Fitting a nanobody to an acidic surface on a Roadblock/LC7 protein

How do you grip a surface that is so comfortable in water? Our site, on a Roadblock/LC7 domain-containing protein from Flavobacteriaceae, is rich in aspartate and glutamate, with hydrophobic side chains scattered among them. A binder has to displace water from this surface and offer something in return.

Here is the target: MPKPIDLDALIEDIDVECGFIFDSDGVLEESMYLDLSENFAAMSSMITTMCREIAEDFELGEIDNIILNAQSGLFVVKKVEEDRYLGVVTYDSSKLALIHRRLQSLFQETEA

And here is the starting nanobody: EVQLVESGGGVVQPGGSLRLSCAASGFKLRRYILYWYRQAAGIERELIASINYIGTTDYVDSVKGRFTISRDNSENTMYLQMNSLRAEDTGLYYCTAVSQRYYGSTPEYLGEYWGQGTLVTVSS

Residues are numbered sequentially along each chain, with no antibody numbering scheme. Every complex here is a computed model, and every outcome is a prediction rather than a measurement. Each trial mutates the best design so far, which we will call the incumbent.

We begin with Y53→M + I54→M, in CDR2. The binder's Y53 lies against target Y33, L34 and D35, with a backbone hydrogen bond to D35, while I54 touches target L36. For this binder, the pair is predicted to hinder binding. The variant has no reliable placement on the target, so we cannot read its contacts. Flexible methionines may fit less snugly, but either mutation could be responsible.

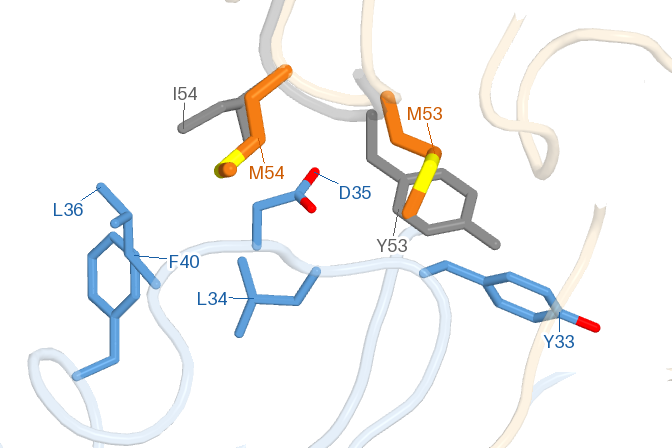
Y53→M + I54→M laid onto the earlier pose near target Y33, L34, D35, L36 and F40, with old side chains gray, new ones orange and target residues blue. In every panel, a dashed line is a polar contact in that particular model; the text goes by what most predictions agree on, which may be fewer bonds.

Consider R30→F, in CDR1, where the arginine forms salt bridges with target D15 and E17. Relative to the incumbent, predicted affinity is lowered, and the binding geometry becomes uncertain. A phenyl ring cannot pair with carboxylates, so the lost positive charge is the likely cause.

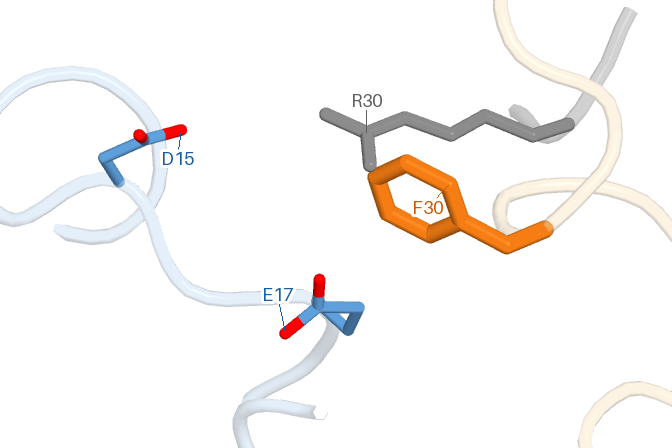
R30→F beside target D15 and E17.

Next comes R101→T + S105→Y, in CDR3. R101 pairs with target E30 and rests on M32, and S105 has a backbone hydrogen bond to target E38. In simulations, this variant binds far less favorably than the incumbent, with no convincing bound arrangement. Threonine lacks arginine's charge and reach, which could explain the drop, though the bulky tyrosine may contribute.

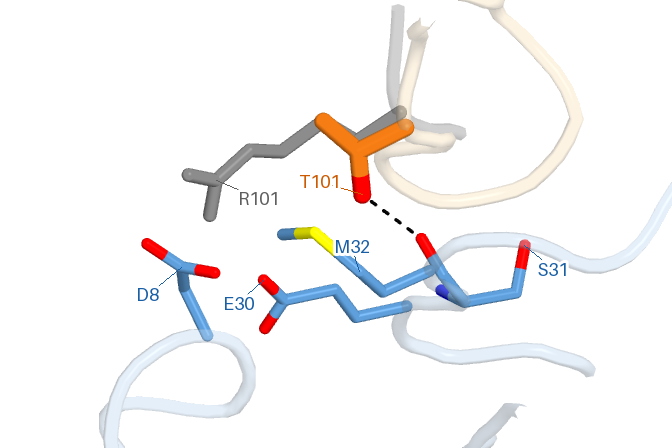
R101→T with target D8, E30, S31 and M32.

Now take G104→S. This CDR3 glycine hydrogen bonds to target E29, backbone to backbone. The mutation is expected to hinder binding, and no dependable complex emerges. Serine has the same backbone groups, so perhaps the loop needs a conformation or a close approach that glycine allows more easily.

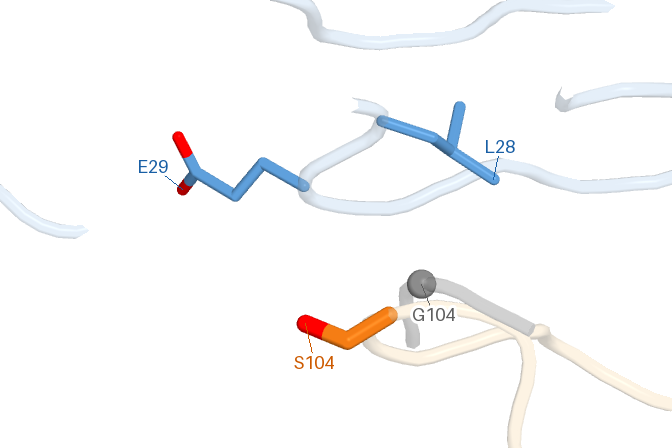
G104→S next to target L28 and E29.

Consider I54→F, which replaces the CDR2 isoleucine that touches target L36. Predicted affinity is raised, and this variant becomes the incumbent. The ring settles against target C18, F40 and Y91. Elsewhere, binder R31 gains a salt bridge to target D15, and binder Y102 now meets target L36. The larger, flat side chain probably reaches a hydrophobic patch that isoleucine misses.

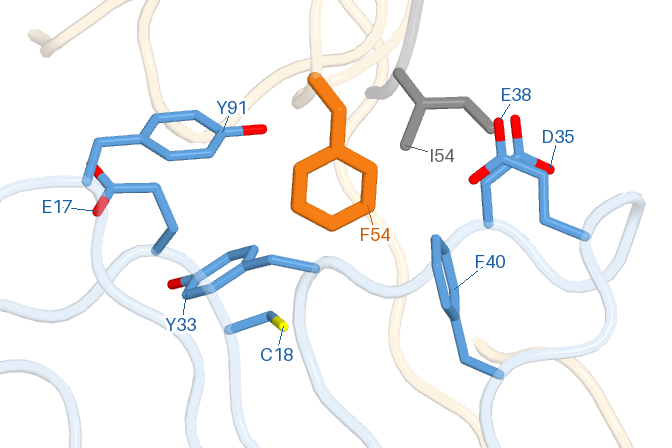
I54→F among target E17, C18, Y33, D35, E38, F40 and Y91.

From there we try F54→V + L110→W. F54 has the contacts just described, while L110, in CDR3, only grazes target M32 and Y33. The modelled variant binds far less favorably than the incumbent and cannot be placed with confidence. Valine is plausibly too short for the patch, but we cannot separate that from possible crowding by tryptophan.

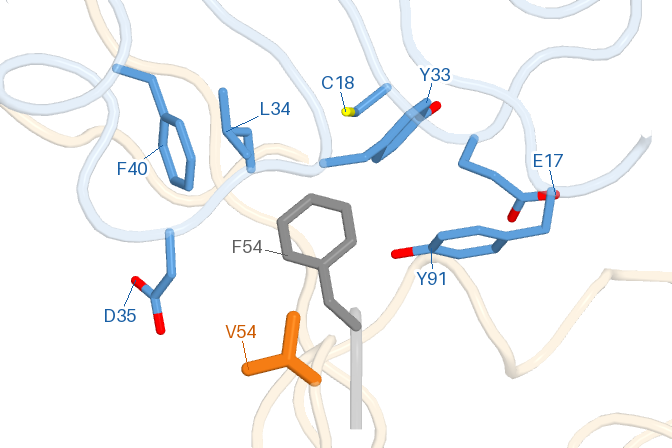
F54→V with target E17, C18, Y33, L34, D35, F40 and Y91.

The next trial is R30→N + Y102→L. R30 pairs with target D15 and E17. Y102, in CDR3, shares a main-chain hydrogen bond with target S31 and leans on L36. Together the mutations are predicted to hinder binding severely, and the new contacts are unresolved. Losing the charge at position 30 is again a suspect, and removing the tyrosine ring may add to the cost.

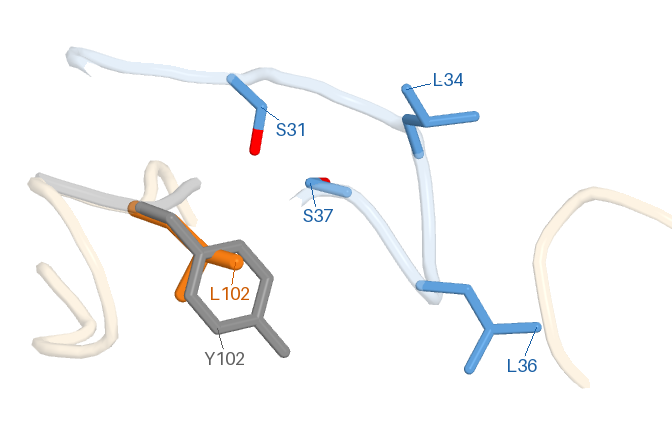
Y102→L near target S31, L34, L36 and S37.

Consider R31→Y. This CDR1 arginine forms salt bridges with target E12 and D15, hydrogen bonds to the backbone of V16 and E17, and lies against Y33. Computed affinity falls far below the incumbent's, with no trustworthy pose. Since the mutation stands alone, we can assign the loss to this position. Tyrosine offers packing surface, but presumably cannot replace a charged group that donates hydrogen bonds in several directions.

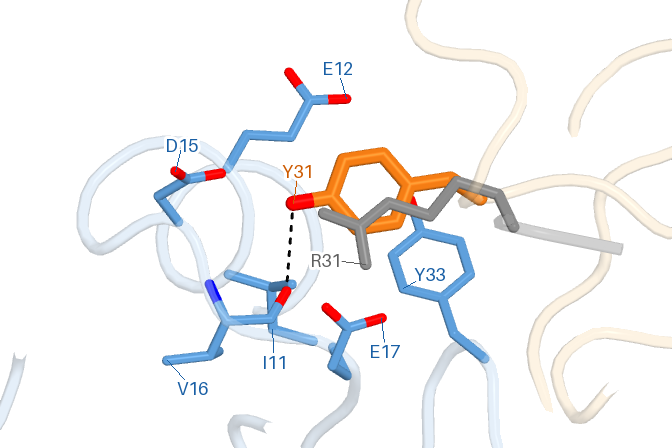
R31→Y among target I11, E12, D15, V16, E17 and Y33.

Now for T56→F + Y109→P. T56, in CDR2, hydrogen bonds to target E38, and Y109, in CDR3, has no persistent contact with the target. In simulations, the variant binds more favorably than the incumbent, and both mutations are carried forward. Neither new residue holds a steady contact in this model. Binder L110 gains packing against target M32, while binder Y102 loses it against target L36. These contacts do not readily explain the gain. Proline might help shape the loop, but that is conjecture.

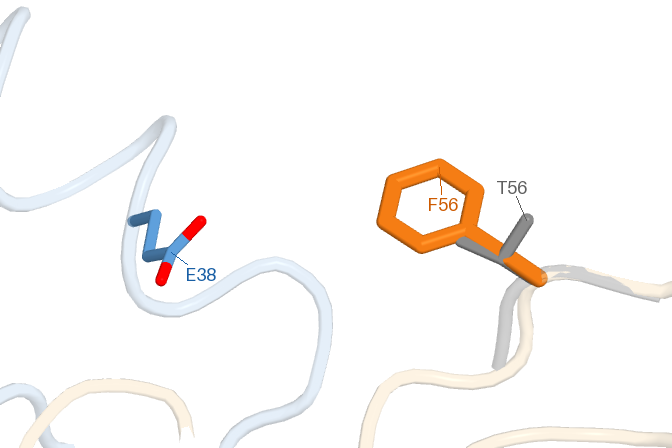
T56→F beside target E38.

Take D58→N, at a CDR2 position with no lasting partner on the target. For this binder, the mutation is predicted to be roughly binding-neutral, so the incumbent stays. Asparagine finds no partner either. Removing a negative charge might seem useful against an acidic target, but this one is probably too distant to matter.

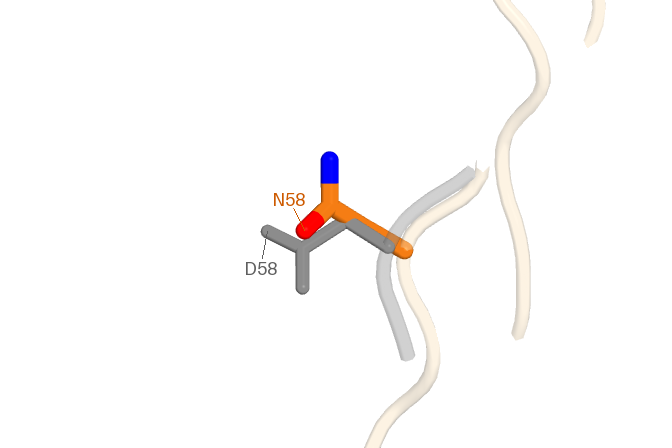
D58→N, with no target residue close enough to draw.

Consider R30→L + S105→R. R30 still bridges to target D15 and E17, while S105 now only brushes target E38. Predicted affinity is sharply lowered relative to the incumbent, and the model settles on no clear complex. The binder's net charge is unchanged, which suggests that the location of a charge matters, although the new arginine could be harmful in its own right.

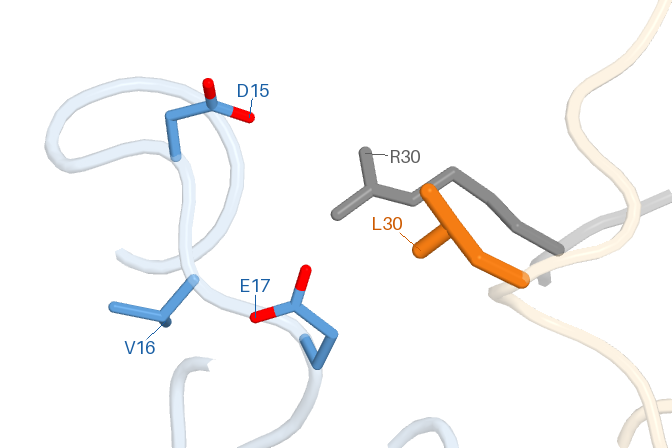
R30→L near target D15, V16 and E17.

We turn to R31→M + F54→W. In the incumbent, R31 engages target E12, Y33 and the backbone of V16 and E17, while F54 sits against target C18, L34 and Y91. The simulated variant binds far less favorably, and its position on the target is uncertain. Methionine cannot reproduce arginine's polar bonds, which may be explanation enough, so we learn little about tryptophan itself.

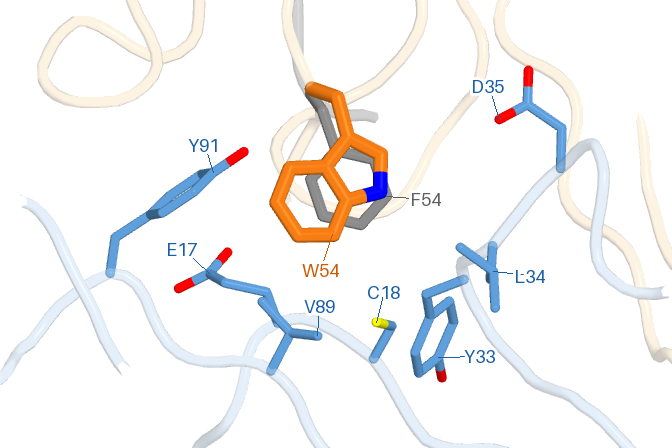
F54→W laid onto the earlier pose, with target E17, C18, Y33, L34, D35, V89 and Y91.

Next is N52→S + E112→Q. N52, in CDR2, both hydrogen bonds to and presses against target D35, while E112, in CDR3, makes no sustained target contact. The pair is predicted to help binding, and gives us a new incumbent. Serine keeps the hydrogen bond, and glutamine remains unengaged. Binder Y53 recovers its packing and backbone hydrogen bond with target D35, and binder F54 gains target E17 while losing L34. A smaller residue may let CDR2 seat better, and removing an acid may ease repulsion, but neither mutation is tested alone.

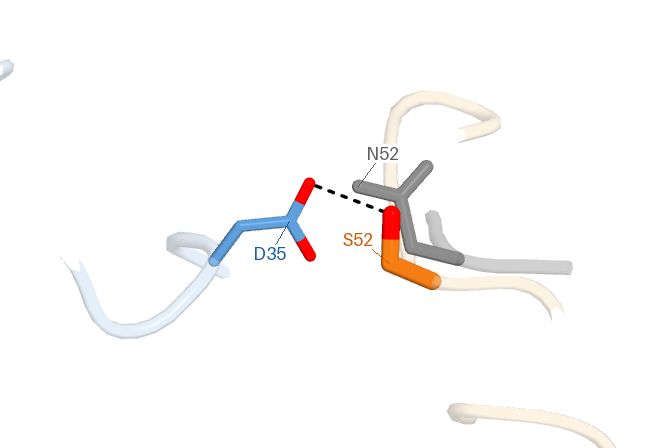
N52→S beside target D35.

Consider Y53→P. The tyrosine lies along target Y33, L34 and D35, with that backbone hydrogen bond to D35. Relative to the incumbent, expected affinity is greatly lowered, and there is no credible pose to inspect. Proline removes both the aromatic ring and the backbone amide hydrogen, and it constrains the loop. Any of these could disrupt the fit.

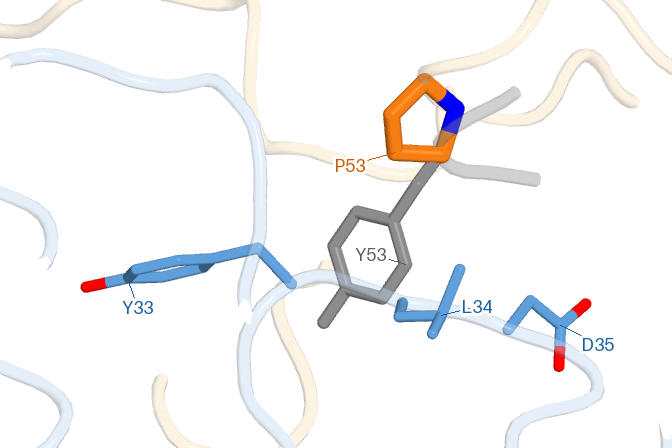
Y53→P with target Y33, L34 and D35.

Now take F56→G. In the current incumbent's model, this phenylalanine does reach the target, resting against F40. In simulations, the glycine variant binds less favorably. Position 56 loses its hold on the target, and binder F54 stops packing against target D35. The ring therefore seems to contribute, through its own contact or by supporting its neighbor, although glycine may also simply loosen the loop.

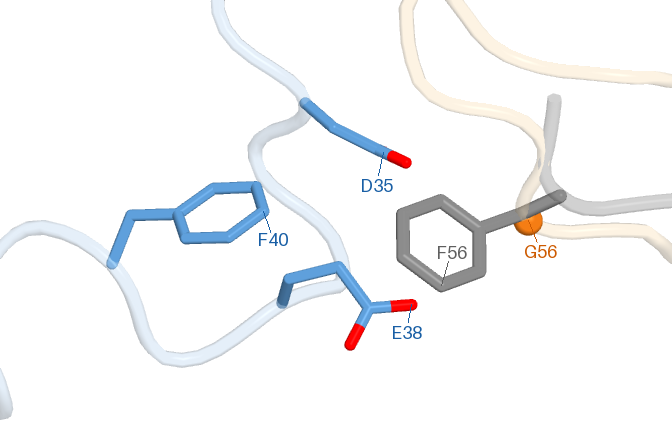
F56→G near target D35, E38 and F40.

Then we have R31→K + F54→E. R31 bonds to target E12, D15 and the backbone of V16 and E17, and touches Y33. F54 lies against target E17, C18, D35 and Y91, with a backbone hydrogen bond to D35. For this binder, the pair is predicted to hinder binding strongly. Of those target partners, lysine keeps only E12 and Y33, and glutamate only D35. Binder R30 gains packing against target E17, but binder F56, Y102 and L110 lose target F40, L36 and Y33, respectively. Lysine's charge apparently cannot sustain arginine's whole network, and glutamate brings an acid close to other acids. Either or both could account for the loss.

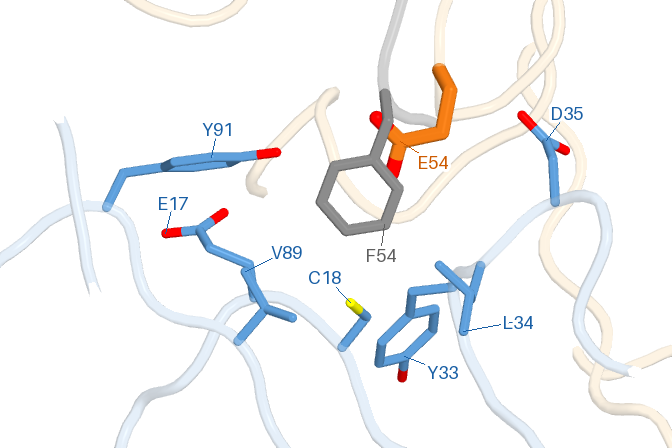
F54→E among target E17, C18, Y33, L34, D35, V89 and Y91.

The best design overall carries N52→S + I54→F + T56→F + Y109→P + E112→Q. It is predicted to bind far better than the starting nanobody, with moderate confidence in the modelled interface.

Here is its sequence: EVQLVESGGGVVQPGGSLRLSCAASGFKLRRYILYWYRQAAGIERELIASISYFGFTDYVDSVKGRFTISRDNSENTMYLQMNSLRAEDTGLYYCTAVSQRYYGSTPEPLGQYWGQGTLVTVSS

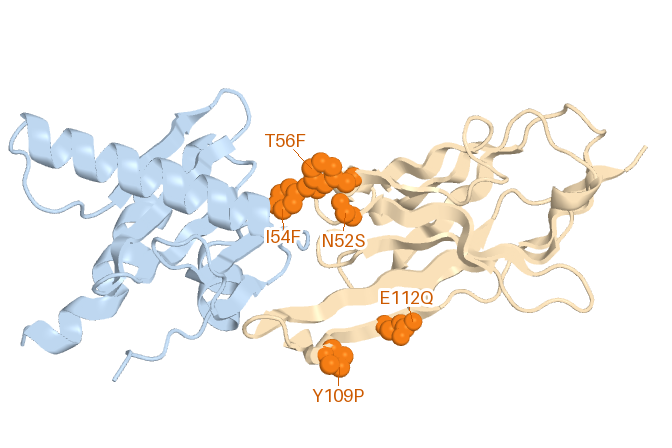
The whole final complex, with the target pale blue, the binder pale orange and the side chains that differ from the start as orange spheres.

So what does this target want from a binder? In CDR1, the predictions favor arginines at 30 and 31, facing target E12, D15 and E17, with R31 also bonding to the target backbone. In CDR2, they favor aromatic rings: Y53 along target Y33 to D35, F54 against target C18 and Y91, and F56 against target F40. Beside them, a small hydrogen-bonding serine at 52 suits target D35, though its individual benefit is unproven, as is that of binder P109 and Q112.

In CDR3, the favored design keeps R101 and Y103 at target E30, L110 against target M32 and Y33, and backbone hydrogen bonds from Y102 and G104 to target S31 and E29. The predictions argue against replacing either CDR1 arginine, putting proline at 53 or glycine at 56, or giving up glycine at 104 even for serine. On the weaker evidence of paired mutations, they also discourage losing the arginine at 101 or placing a small or acidic side chain at 54.